# Substitutions in a minibinder against a PIN domain

A phenylalanine lies on a beta strand of the target, a PIN domain-containing protein from Verrucomicrobiales, in a site shared with another phenylalanine, acidic residues and a loop. The binder is a helical, 68-residue protein. All structures and outcomes here are computed, and none has been tested experimentally.

Target: MFVILDTNHYREMLLGTPLGDGLTARMQEREADVFTSIVTVQEITQGWTSEINRRKSGRDQIKAYAQFENAIHDFADITILPFDQEAAEEFHRLEKLRIRIGTMDLKIAAIASSHDALLLSRNLVDFQQVPGLRVENWLD

Starting binder: MSAFEKVKEIIETEAKGMARAAYERFYQGVRRKGLEDDEDLLEEFFEIAKKPPEEAIREAVELYRRIQ

The predicted pose of the binder on its target:
Amino acid sequence: MFVILDTNHYREMLLGTPLGDGLTARMQEREADVFTSIVTVQEITQGWTSEINRRKSGRDQIKAYAQFENAIHDFADITILPFDQEAAEEFHRLEKLRIRIGTMDLKIAAIASSHDALLLSRNLVDFQQVPGLRVENWLD
Amino acid sequence: MSAFEKVKEIIETEAKGMARAAYERFYQGVRRKGLEDDEDLLEEFFEIAKKPPEEAIREAVELYRRIQ
């Protein structure tokens, strides 16, 4: 089965936390083929640039830059789904339904729906508002 | 046409959706690693691309991971 990780699921898997180990075991048990979206990549990248900017310029940024570099290399280990023509068309369709979730989450939903894939997210309350979207929480 | 150029042609003419995403990542990975002339690797891809979509996607993702 094809699954798409949101930011929380991707981070837990990547960091190998106890929750991430449980997620990985569940993926193996379900024989899941694992993807993420370019929007998740965007969110993670923005998070690291913000962390760098919170630090005093210079030596206090060495660790944050190293972590950002590691994050860039880690993206090579997962297949990243694009925000393509089909996703953009689905996004506009969903916009017209006036679903009250954030724009980035709506883009993630559009990517997942355009592939008829299972989205993994803790944010079931928001994503369950999207008609036809399959969403589950495999972290909790 | 080289074997590597044929990979790109398959992507552009036959692949859609998740298969296209997985194949494109493989293509770019081959370029980054300088593996364009690895004929055994490219033959593995050609055999994968003949399979039903769900199997082809999974195996292309695994093949990409092997060349990282």

Substitutions are always in the binder, and each design is compared with the best design so far.

## A22L and Y64R

The starting binder has no reliable placement, so its contacts are unknown. If we enlarge A22 in helix 2 and put a charge at Y64 in helix 4, do we lose predicted affinity?

Prediction: Yes, it falls, and the placement remains uncertain.

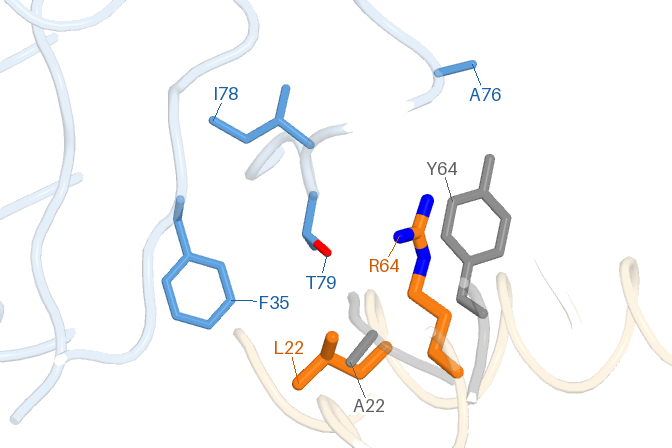
Y64R and A22L near target F35, A76, I78 and T79, with old side chains gray, new ones orange and target residues blue. Dashes in these pictures mark polar contacts in a single prediction; the text goes by what most predictions agree on, which may be fewer bonds.

## V61M and Q68Y

Does modelled binding rise with a longer side chain at 61 in helix 4 and an aromatic one at the C-terminus?

Prediction: No, it stays about flat, with no dependable interface. We keep the starting binder.

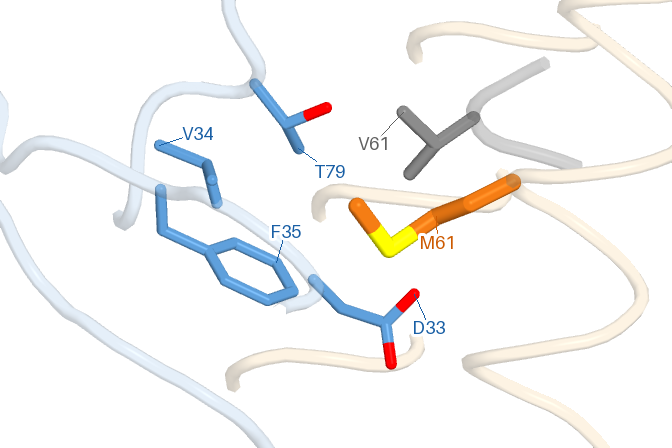
V61M near target D33, V34, F35 and T79.

## E54L and R58A

Is removing these two charges from helix 4 predicted to strengthen or weaken binding?

Prediction: Weaken it. No trustworthy contacts are available to explain why.

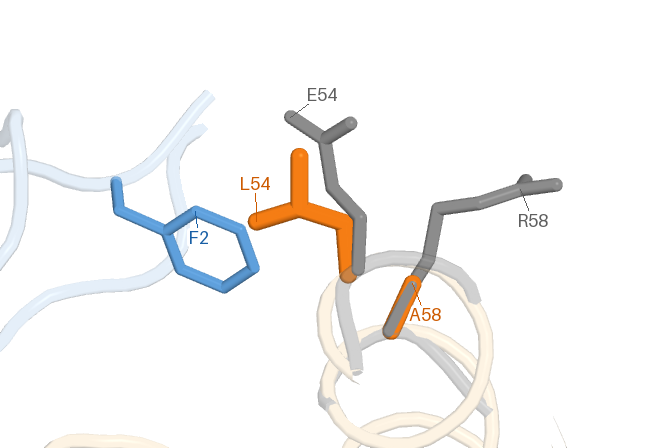
E54L and R58A near target F2, with the old binder superimposed on the new pose.

## A22M and Q68P

Suppose helix 2 gains a flexible methionine and the tail a rigid proline. Which way would predicted binding move?

Prediction: Downward, most likely. The binder still finds no definite position.

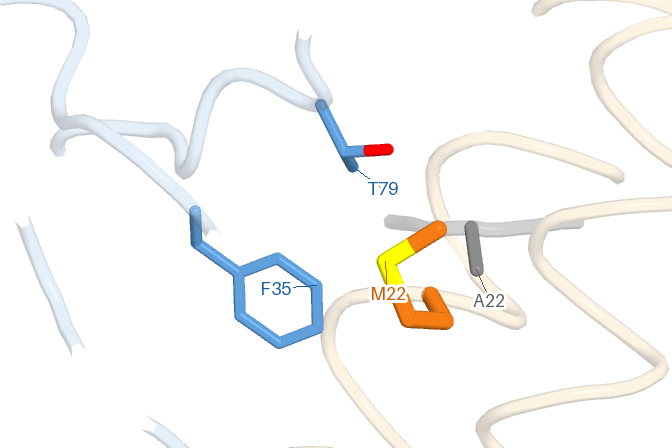
A22M near target F35 and T79.

## G17N and V61Q

Does adding amides in the loop before helix 2 and in helix 4 weaken or strengthen computed binding?

Prediction: It weakens, and the docking stays unresolved.

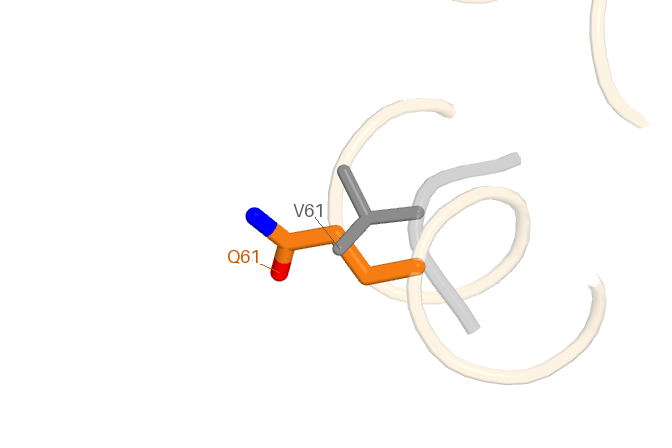
V61Q, with the old binder superimposed on the new pose and no target residue close enough to draw.

## M18S and E54S

If we shrink M18 in helix 2 and E54 in helix 4 to serine, do we lose predicted affinity?

Prediction: Yes, it falls, again without a credible interface to interpret.

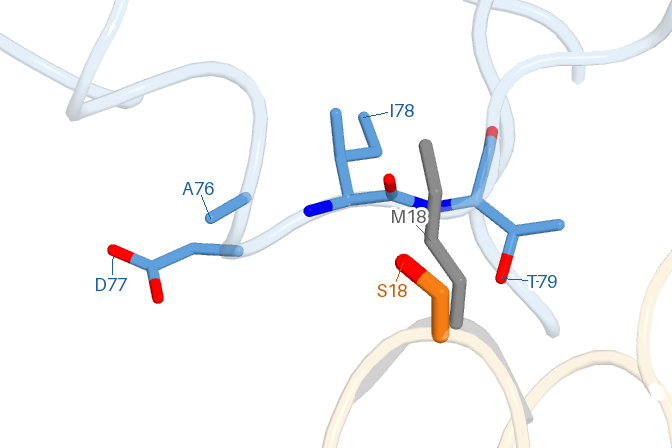
M18S with target A76, D77, I78 and T79, the old binder superimposed on the new pose.

## R25F and R58A

Does modelled binding rise when arginines in helices 2 and 4 become nonpolar?

Prediction: No, it falls. The placement is still unsettled, and the starting binder stands.

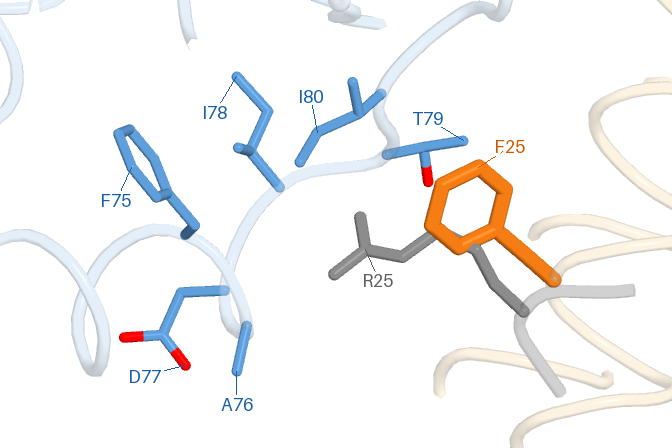
R25F near target residues F75 through I80.

## M18L and V61Q

Is a branched leucine at 18, paired with a polar glutamine at 61, predicted to strengthen or weaken binding?

Prediction: Strengthen it, and both substitutions are carried forward. A defined interface appears: L18 nestles against target F2, F35, L81 and H115, while Q61 hydrogen-bonds to target T79. Leucine plausibly suits this largely hydrophobic patch, though neither substitution is tested alone.

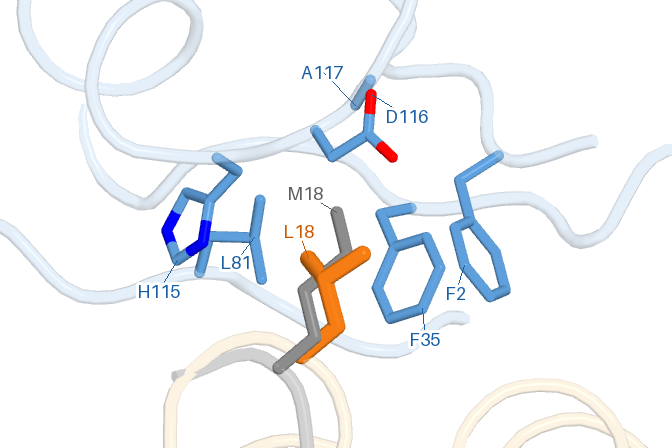
M18L among target F2, F35, L81 and H115.

## E54R and Y64F

Binder E54 rests against target F2, and Y64 touches target A76 and hydrogen-bonds to its backbone. If we reverse the charge at 54 and remove the hydroxyl at 64, which way would predicted binding move?

Prediction: Sharply downward. The binder loses its defined position, and either change could be responsible.

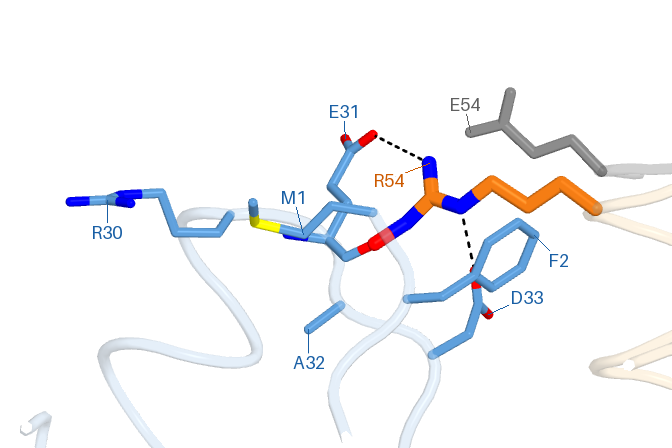
E54R near target M1, F2, E31 and D33.

## E54N and Y64F

The same contacts with target F2 and A76 are at stake. Does a short, neutral asparagine at 54, alongside F64, weaken or strengthen computed binding?

Prediction: It weakens, and the placement becomes unreliable. Both this design and the previous one replace E54 and Y64, so we cannot separate the two positions here.

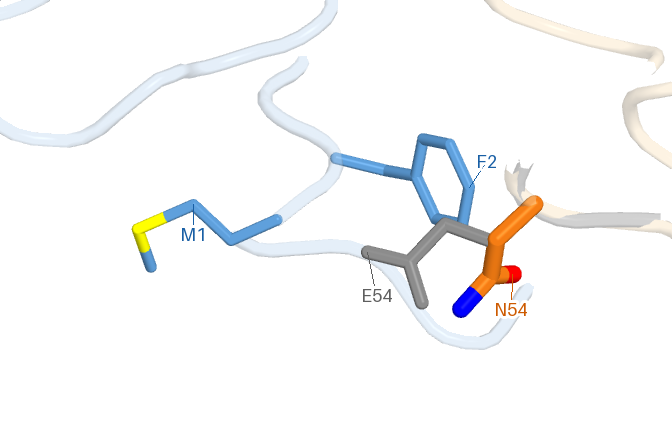
E54N near target M1 and F2.

## E54D and Q61E

Binder E54 touches target F2, and Q61 bonds to target T79. If we shorten the first and make the second acidic, do we lose predicted affinity?

Prediction: Yes, it falls steeply, and no clear interface survives. Aspartate may not reach F2, or target D33 may repel E61.

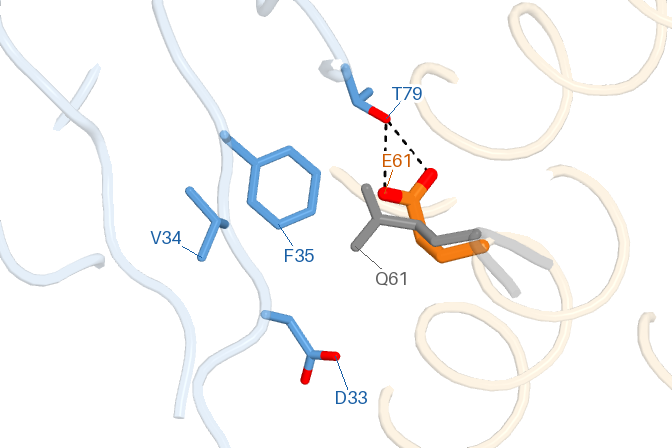
Q61E near target D33, V34, F35 and T79.

## R25H and Q61R

Binder R25 lies along target I78 and T79, hydrogen-bonding to T79 and the backbone of A76, D77 and I78. Q61 also bonds to T79. Does modelled binding rise with histidine at 25 and arginine at 61?

Prediction: Yes, it rises, and we keep both. H25 retains the arginine's contacts except the D77 bond. R61 lies across target D33, V34 and F35, forming a salt bridge with D33 and bonding to the V34 backbone. Binder I57 loses its packing against F35, and R58 against D33. The new charge pair or the more compact histidine may outweigh those losses.

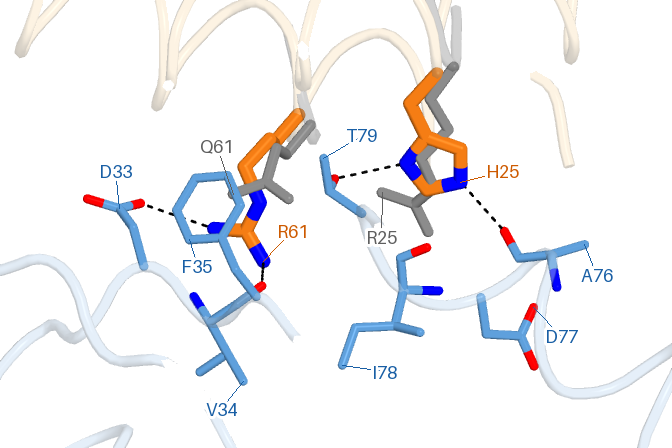
R25H and Q61R with target D33 through F35 and A76 through T79.

## A21S and R61W

Binder A21 in helix 2 only grazes target T79, I80 and L81, while R61 engages D33 through F35. Is a hydroxyl at 21 with tryptophan at 61 predicted to strengthen or weaken binding?

Prediction: Weaken it greatly, leaving the docking uncertain. Tryptophan cannot form the salt bridge and may be too bulky, though serine could contribute.

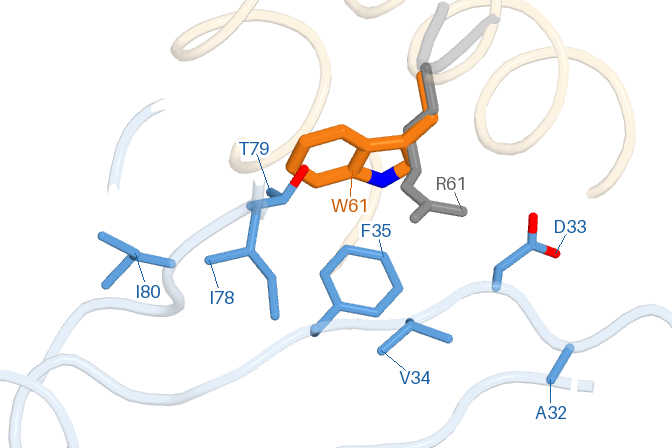
R61W near target D33, V34, F35 and T79, with the variant superimposed on the earlier pose.

## L18Y and R61Y

Binder L18 sits against target F2, F35, L81 and H115, and R61 pairs with D33. If both become tyrosine, which way would predicted binding move?

Prediction: Far downward, with no reliable placement. A large ring with a polar tip may fit poorly at either position.

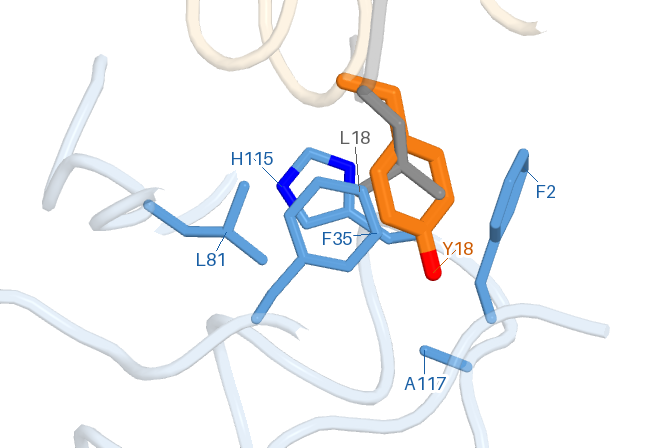
L18Y among target F2, F35, L81 and H115.

## R61Q and Y64F

Binder R61 holds target D33 through F35, and Y64 bonds to the target's A76 backbone. Does restoring glutamine and removing the hydroxyl weaken or strengthen computed binding?

Prediction: It strengthens greatly, and both changes stay. Q61 bonds to target T79 and the V34 backbone, and F64 leans against target D77. Binder I57 regains F35, and R58 regains D33. The smaller glutamine may leave these neighbors room to settle. F64 evidently can be accommodated, which suggests that replacing E54 hurt the earlier F64 designs, although those also lacked H25.

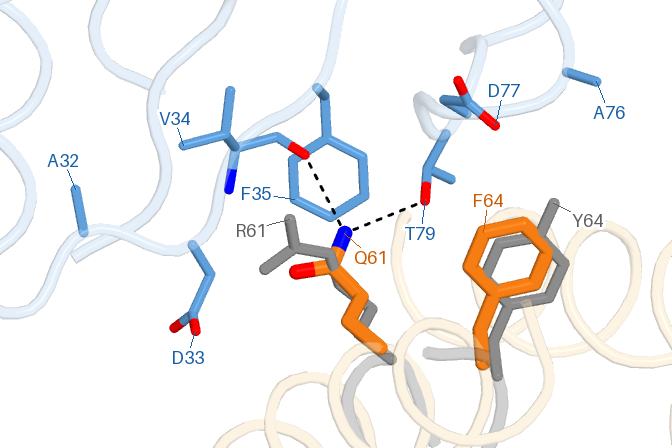
R61Q and Y64F with target D33, V34, F35, A76, D77 and T79.

## H25R and Q68R

Binder H25 bonds to target T79 and the A76 and I78 backbone, while Q68 just brushes A76 and D77. If both become arginine, do we lose predicted affinity?

Prediction: Yes, a great deal, despite a new salt bridge from R68 to target D77. R25 keeps the I78 bond and touches T79 and I80, but loses the A76 and T79 bonds. Binder Q61 gains contact with F35 but loses its V34 bond, and R58 loses its salt bridge to target E31. The new charge pair apparently cannot repay this disruption.

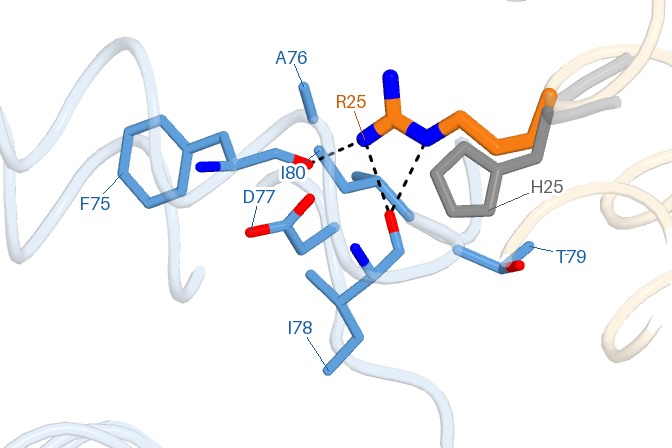
H25R near target residues F75 through I80.

## G17W and Q61R

Binder G17 makes faint contact with target H115, and Q61 links V34 and T79. Does modelled binding rise with tryptophan at 17 and arginine at 61?

Prediction: No, it falls sharply, and the placement becomes uncertain. R61 was accommodated earlier, so a bulky residue in the glycine loop is a plausible cause, but not an isolated one.

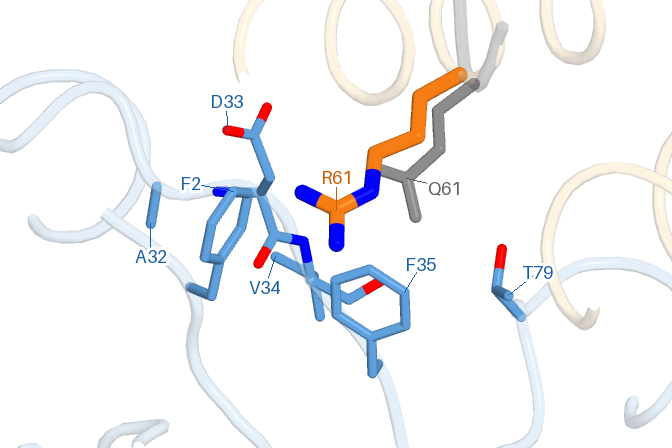
Q61R near target D33, V34, F35 and T79, with the variant superimposed on the earlier pose.

## What this target wants

The best design overall carries M18L, R25H, V61Q and Y64F. It has a confidently modelled interface and is predicted to bind far better than the start.

Final binder: MSAFEKVKEIIETEAKGLARAAYEHFYQGVRRKGLEDDEDLLEEFFEIAKKPPEEAIREAQELFRRIQ

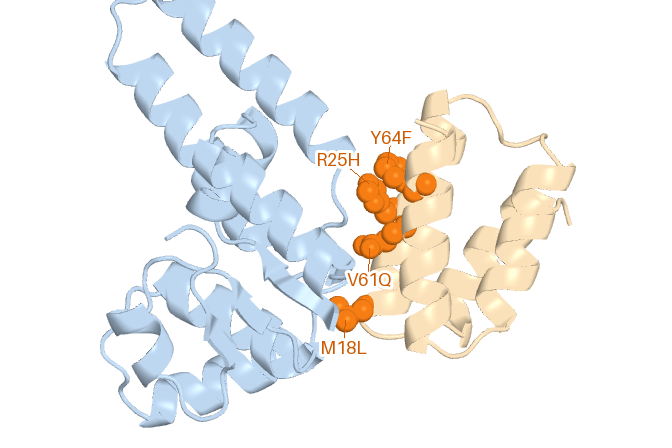
The final complex, with the target pale blue, the binder pale orange and side chains that differ from the start as orange spheres.

The predictions favor aliphatic side chains, binder L18 and I57, against target F2 and F35, with E54 also resting on F2. They favor moderately sized hydrogen-bonding residues beside exposed backbone: H25 for target A76, I78 and T79, and Q61 for V34 and T79. Binder R58 supplies positive charge for target E31 and D33, and F64 lays a nonpolar ring against D77.

They disfavor designs that replace E54 or R58, put bulky aromatics at 17, 18 or 61, make 61 acidic, or add a salt bridge at the expense of existing hydrogen bonds. Because every substitution comes in a pair, these preferences for individual positions remain inferences.